Designing a minibinder for a bis(5'-nucleosyl)-tetraphosphatase

This site asks a binder to handle charged and nonpolar surfaces side by side. Lysines and histidines lie near acidic residues, so a charge that suits one neighbor may repel another, while nearby aromatic and aliphatic side chains offer surface to bury. The target is the asymmetrical bis(5'-nucleosyl)-tetraphosphatase from the Patescibacteria group, and the binder is an 82-residue miniprotein. Nothing here is measured: every structure and every effect on binding is a computed prediction.

Target sequence: MKKDFSYGLVPIYKDEEKIEFLLTQHIEGHWAFPKGHAKGDETSLEAAQREFEEEAGIAQYRVDEGTTFEEEYYPQKDGQILHKTVVYYPAFVSDKKVVASKEEVADFGWFEYQEAMNKITFSGSKKILRQVRKYLQKNR

Starting binder: QELGLKKYYDPDQGEPYYELPPSVMRLMSIFFDMVESGGTVDTSGFSEDERVLWSMLMKIKNAPDQKELRLDFLREVDRRQQ

Backbone model:
Amino acid sequence: MKKDFSYGLVPIYKDEEKIEFLLTQHIEGHWAFPKGHAKGDETSLEAAQREFEEEAGIAQYRVDEGTTFEEEYYPQKDGQILHKTVVYYPAFVSDKKVVASKEEVADFGWFEYQEAMNKITFSGSKKILRQVRKYLQKNR
Amino acid sequence: QELGLKKYYDPDQGEPYYELPPSVMRLMSIFFDMVESGGTVDTSGFSEDERVLWSMLMKIKNAPDQKELRLDFLREVDRRQQ
Repeated sequence: MKKDFSYGLVPIYKDEEKIEFLLTQHIEGHWAFPKGHAKGDETSLEAAQREFEEEAGIAQYRVDEGTTFEEEYYPQKDGQILHKTVVYYPAFVSDKKVVASKEEVADFGWFEYQEAMNKITFSGSKKILRQVRKYLQKNR
Repeated sequence: QELGLKKYYDPDQGEPYYELPPSVMRLMSIFFDMVESGGTVDTSGFSEDERVLWSMLMKIKNAPDQKELRLDFLREVDRRQQ
């Protein structure tokens, strides 16, 4: 039994009229937030930022480094069940232009809360978005 | 056999996985806490469904080949959702 960790960002666009969230659709059809494994000596935040920048092509944003949201699930790799944890940071994006990674991303979009909830494929990521919404309400 | 559980692809892992119901997710959390700590779990308060699933997890934990036992576990989870 092994532990495994991935790191990602919840990308948020906010102006005077709306709040939107970036989701990417993976080639297998799942809609989720960008995430991945750390490389080398990366911190969790460095890995999250690199994965986001690689997948979405966005370089201008601010992260609230003091806030994380976590989900757990139990995938299989090489015949072994993993205890998988994903750590997300909220990221505030000012320019919504996406240049998606062709190798991993089939589609993407910026969605307001309810539509994002409808797009997200599985309940763990929906729970993350609910937590982010509460965070945004408290930290206005 | 196709399971009725939601199936996901995790690109980090390169293999599909099945979303577990919340009650089973809680059971998995208890199981992994035990495995990681090397401790024991008091199962006297488990429901009948929990006892069956727990016994299957204990077989998986102790098996040299977990593949078929894991599929049996997923089939049992799926069956109990019906």

In the starting model, a binder hairpin (two strands and their connecting loop) brings D10 and D12 against target K35 and K84. The binder's first helix covers target M1, Y74 and H83, and its other helices reach target I81. Each trial alters the incumbent, the best design so far, and is compared with it. Changes always refer to binder residues.

Trial 1 makes E15D, which is predicted to diminish binding. Binder E15, on the second strand, rests against target K77 and hydrogen bonds to the backbone of target D78, despite their like charges. Aspartate may be too short to do the same, but the variant has no reliable placement on the target to confirm this.

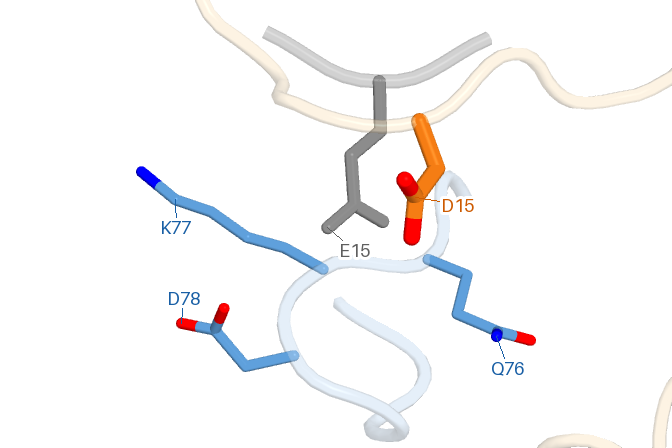
E15D beside target Q76, K77 and D78, with the old side chain gray, the new one orange and target residues blue. In every panel, a dashed line is a polar contact in that particular model; only those that persist from model to model count as bonds in the text.

In trial 2, Y8N/Y17M is a poorer predicted binder. On the binder's hairpin strands, Y8 lies against target H30 and F122, and Y17 against target Y73 and P75. Removing both rings probably sacrifices broad packing surfaces, though the new arrangement is uncertain and neither change is tested alone.

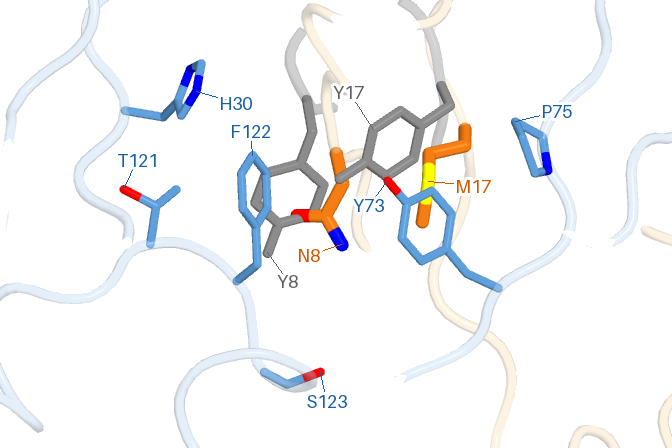
Y8N and Y17M with target H30, Y73, P75 and F122.

Trial 3, Y17L/E19Q/V35D, is also predicted to diminish binding, and yields no dependable complex. It removes the ring at binder position 17, neutralizes the loop glutamate that hydrogen bonds to target S123, and puts a charge where the first helix meets nonpolar target M1. Any of these could be costly.

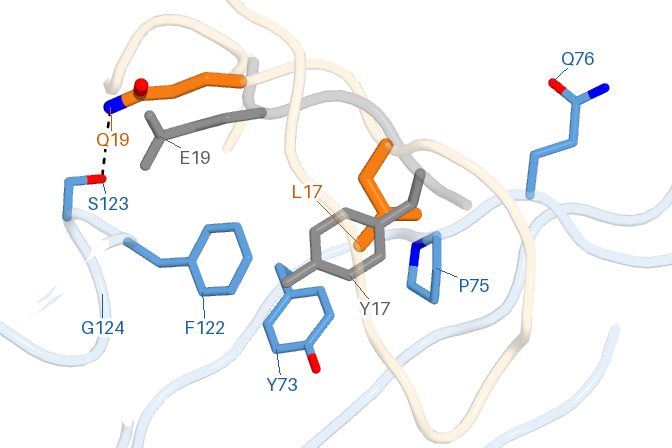
Y17L and E19Q near target Y73, P75, F122 and S123.

Trial 4 introduces Q66L and gives a poorer predicted binder. Binder Q66, on the third helix, only grazes target M1, G79, Q80 and I81. The variant cannot be placed with confidence, and such faint contacts do not explain the result.

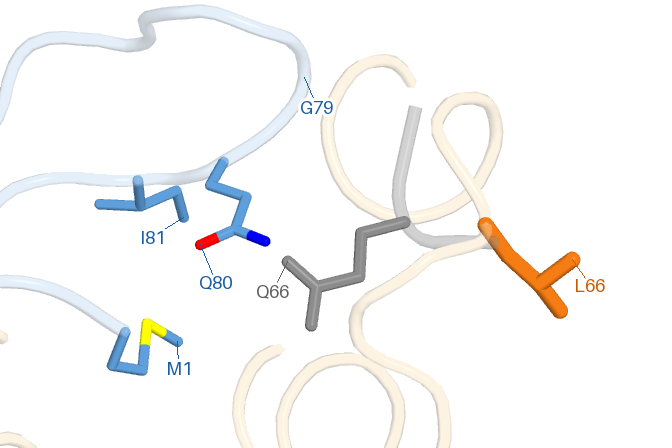
Q66L facing target M1, G79, Q80 and I81.

With D12E/M28F/F32E, trial 5 is predicted to diminish binding. Binder D12 forms salt bridges with target K35 and K84 and a hydrogen bond with target S6. On the binder's first helix, M28 touches target Y74, while F32 nestles among target M1, Y74, I81, L82 and H83. A longer loop acid, extra bulk or a charge in that largely nonpolar patch might each disturb the fit, but the new contacts are unresolved.

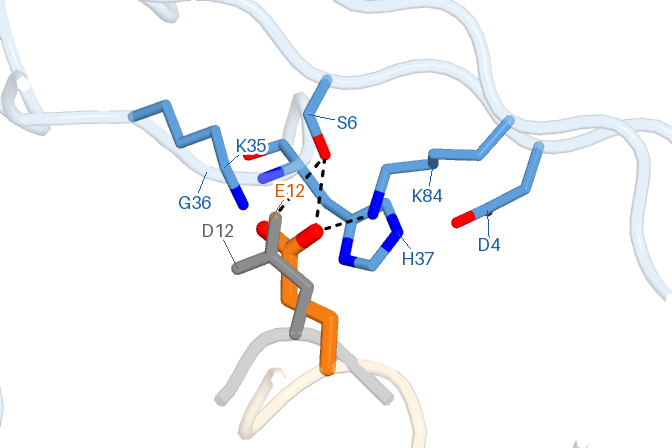
D12E among target S6, K35, H37 and K84.

The E15K/F32H/I60V variant of trial 6 is a poorer predicted binder, with no trustworthy bound structure. It places a positive charge near target K77, makes the ring at binder position 32 more polar, and trims a second-helix side chain that touches target I81. Repulsion between lysines is one plausible cause. The starting design remains the incumbent.

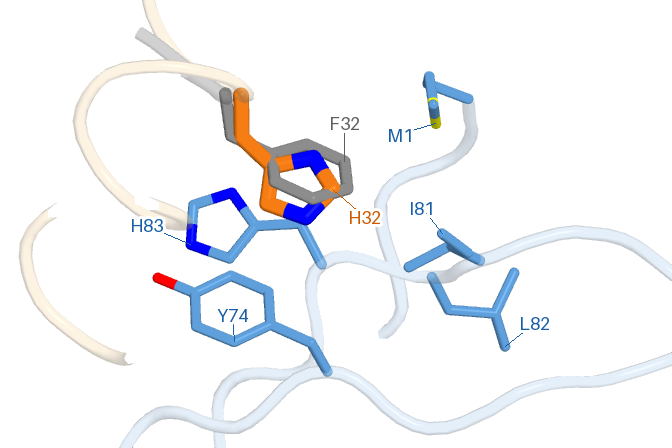
F32H, overlaid on the incumbent's pose, with target M1, Y74, I81, L82 and H83.

Trial 7 makes Q13D/P16I, which is predicted to boost binding. In the binder's loop, Q13 hydrogen bonds to target D4 and touches target P75. Its replacement, D13, forms a salt bridge with target K84, a hydrogen bond to target H37 and a backbone hydrogen bond to target K77. Binder P16 has no steady contact, whereas I16 bonds backbone to backbone with target Q76, perhaps because isoleucine has the amide hydrogen that proline lacks. Together these gains appear to outweigh the like charge of target D4 nearby and the loss of binder E36's salt bridge to target K3. Both changes are kept.

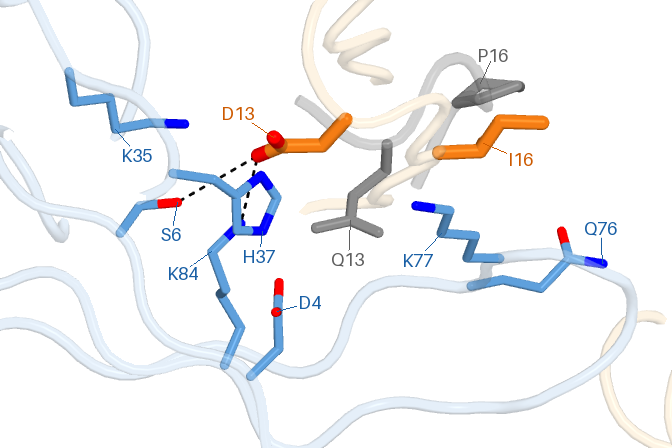
Q13D and P16I with target D4, H37, Q76, K77 and K84.

In trial 8, Y8E is a much poorer predicted binder. The incumbent's Y8 lies against target H30 and F122 and now also hydrogen bonds to target K35. Glutamate could in principle pair with that lysine, yet no convincing complex emerges. This isolated change suggests that the position needs ring packing more than charge.

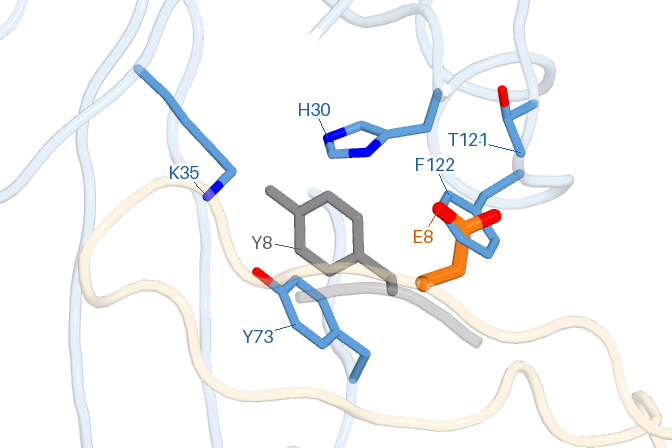
Y8E, overlaid on the incumbent's pose, near target H30, K35 and F122.

Trial 9, P11Y/M28I, is predicted to diminish binding sharply. Binder P11 sits against target H26, and binder M28 against target Y74. Proline may hold the hairpin turn in shape, and beta-branched isoleucine may fit the helix less well than flexible methionine. The variant's position is too uncertain to distinguish these explanations.

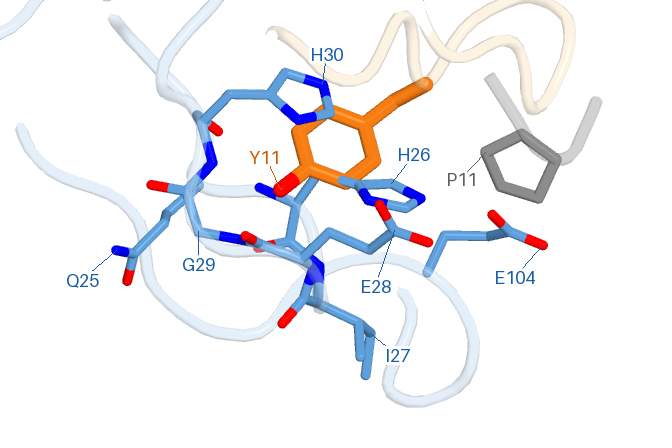
P11Y, overlaid on the incumbent's pose, beside target H26, E28 and H30.

Trial 10 combines E15D/Q66L/R70Y and gives a better predicted binder. Binder D15 retains the glutamate's current salt bridge to target K84, adds one to target K77 and hydrogen bonds to target Y73, though it remains near acidic target D4. On the binder's third helix, L66 trades a hydrogen bond to the backbone of target I81 for wider packing along target G79, Q80 and I81. Binder Y70 covers target Q76 and I81 as the arginine does, without its hydrogen bond. Among other shifts, binder D12 gains a hydrogen bond to target H30, and binder I60 loses its packing against target I81.

All three changes carry forward. E15D and Q66L each give a poorer predicted binder when made alone in the starting design, so their effect seems to depend on context, perhaps the altered hairpin or the accompanying Y70.

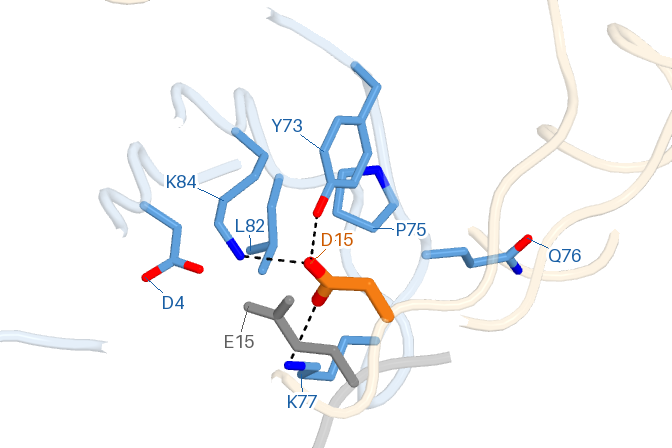
E15D among target D4, Y73, P75, K77 and K84.

D12E/E36N/Y70K, in trial 11, is a far poorer predicted binder and has no well-defined placement. It lengthens the acid bonded to target H30, removes the charge from binder E36, which is again paired with target K3 in the incumbent, and replaces the ring over target Q76 and I81. The loss cannot be assigned to any one change.

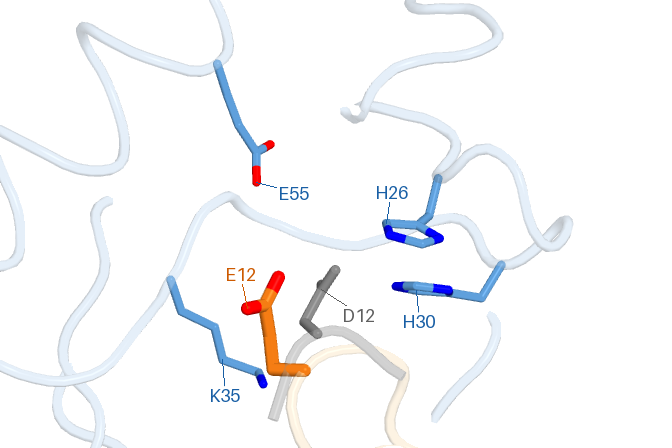
D12E, overlaid on the incumbent's pose, with target H26, H30, K35 and E55.

Trial 12 makes I16Q/F32E/E36Q and is predicted to diminish binding. Binder Q16 loses the backbone bond to target Q76, and binder Q36 loses the salt bridge to target K3. Binder E32 keeps contact with target M1 and H83 and hydrogen bonds to the histidine, but lets go of target Y74, I81 and L82. Glutamine also has a backbone amide hydrogen, so simply avoiding proline at position 16 may not secure the strand pairing.

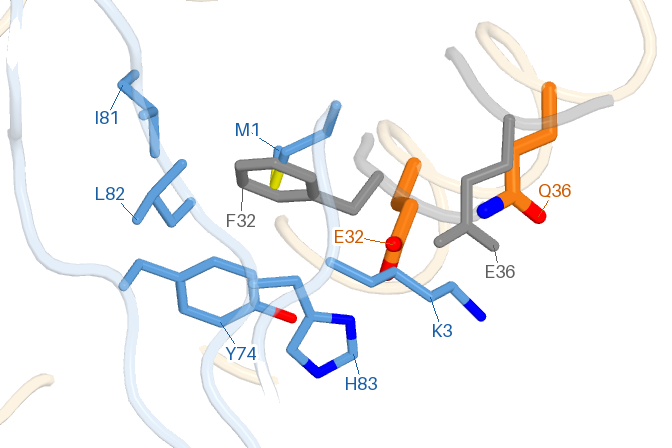
F32E and E36Q near target M1, K3, Y74 and H83.

In trial 13, G14E/Y17W is predicted to boost binding. Binder G14, on the second strand, only brushes target K77, whereas E14 hydrogen bonds to it through the backbone. Binder W17 keeps the tyrosine's contacts with target Y73 and P75 and extends to target F122, so the larger ring plausibly fills this nonpolar surface better. Either change could be responsible, and both join the incumbent.

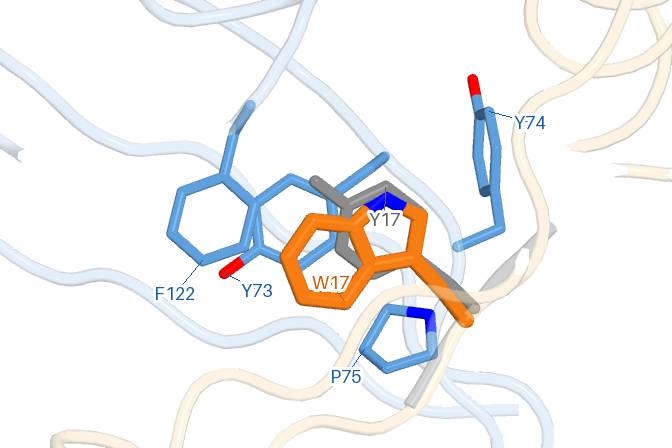
Y17W against target Y73, P75 and F122.

The F32L/Y70F variant of trial 14 is a much poorer predicted binder. Binder L32 still touches target M1, Y74 and H83 but no longer reaches target I81 or L82. Binder F70 keeps the tyrosine's contacts with target Q76 and I81 despite lacking the hydroxyl. These modest differences do not explain so large a drop.

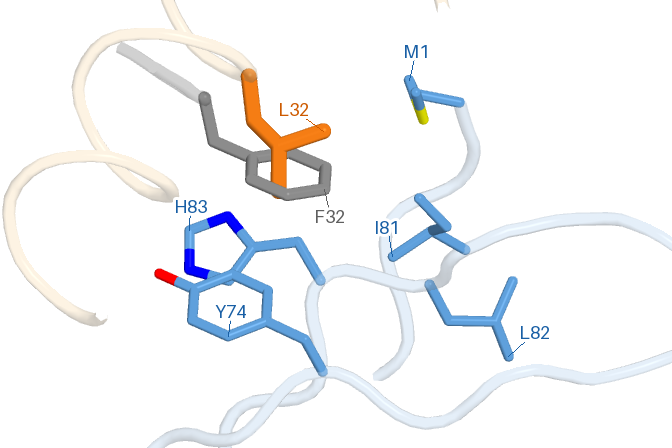
F32L with target M1, Y74, I81, L82 and H83.

Trial 15 introduces F32S, giving a better predicted binder and a new incumbent. Binder S32 gives up target Y74, I81 and L82, stays against target M1 and H83, and hydrogen bonds to that histidine. Binder M25 also gains contact with target E72. A small, neutral hydrogen-bonding group appears to suit this spot. Because serine loses all the packing that leucine does, that loss alone is unlikely to explain trial 14. Glutamate makes the same contacts as serine, so trial 12 may reflect its charge, its size or the accompanying changes.

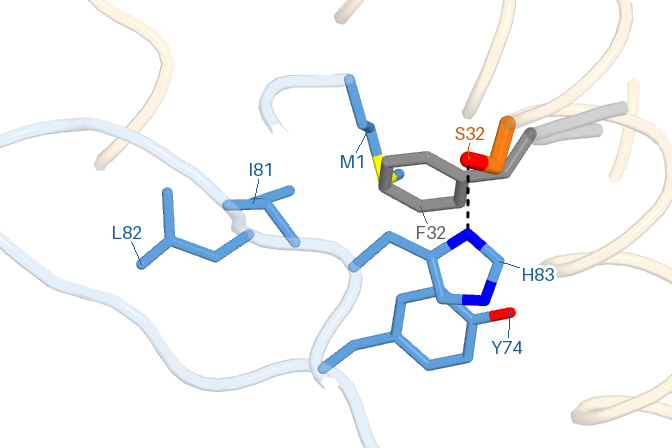
F32S with target M1, Y74, I81, L82 and H83.

Trial 16, D12E/E36R/I60V, is predicted to diminish binding greatly. The incumbent's D12 hydrogen bonds to target H26 and H30 close to acidic target E55, where a longer acid may fit badly. Arginine at binder position 36 would face target K3 with a like charge, while binder I60 has little contact to lose. With no reliable model of the bound variant, these remain inferences.

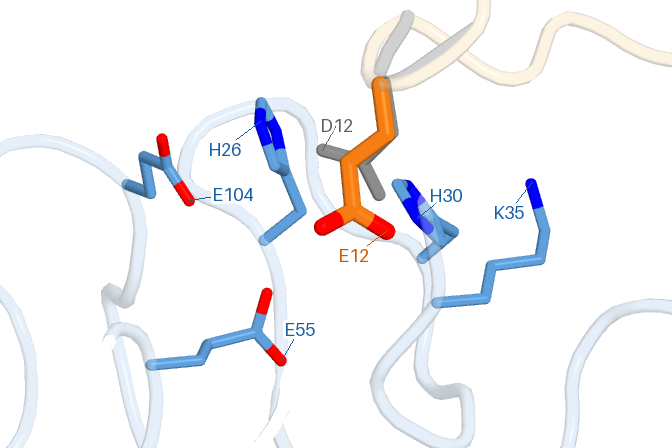
D12E among target H26, H30, K35 and E55.

The best design overall comes from trial 15 and carries Q13D/G14E/E15D/P16I/Y17W/F32S/Q66L/R70Y. It is a far better predicted binder than the start, and its interface is modelled with confidence.

Final binder: QELGLKKYYDPDDEDIWYELPPSVMRLMSIFSDMVESGGTVDTSGFSEDERVLWSMLMKIKNAPDLKELYLDFLREVDRRQQ

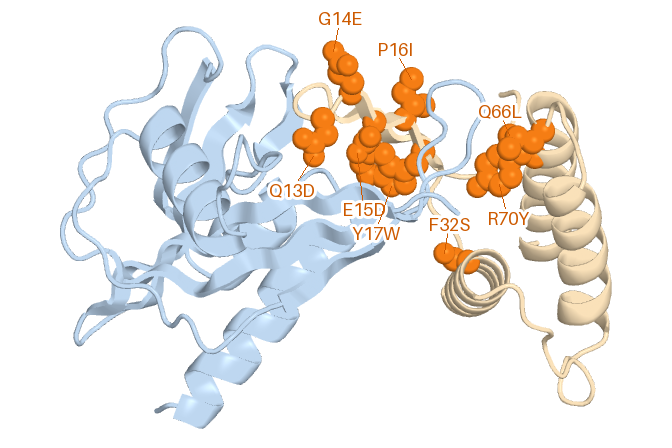
The whole final complex, with the target pale blue, the binder pale orange and side chains that differ from the start as orange spheres.

The predictions favor a binder hairpin rich in short acids and flanked by aromatic rings. Binder D10, D13 and D15 engage the target's cluster of K35, K77 and K84, while binder P11 and D12 meet target H26 and H30. Binder Y8 and W17 share target F122, with the tryptophan also covering target Y73 and P75, and the backbones of binder E14 and I16 bond to target K77 and Q76 respectively. On the binder's helices, the favored design has M25 and M28 against target Y74, a small polar S32 at target H83, an acidic E36 opposite target K3, and hydrophobic L66 and Y70 over target I81.

The clearest thing to avoid, according to the predictions, is replacing the ring at binder position 8 with an acid. Glutamate at binder position 12, a nonaromatic residue at 17, replacement of M28 and loss of the acid at 36 also recur in poorer predicted binders, although always alongside other changes.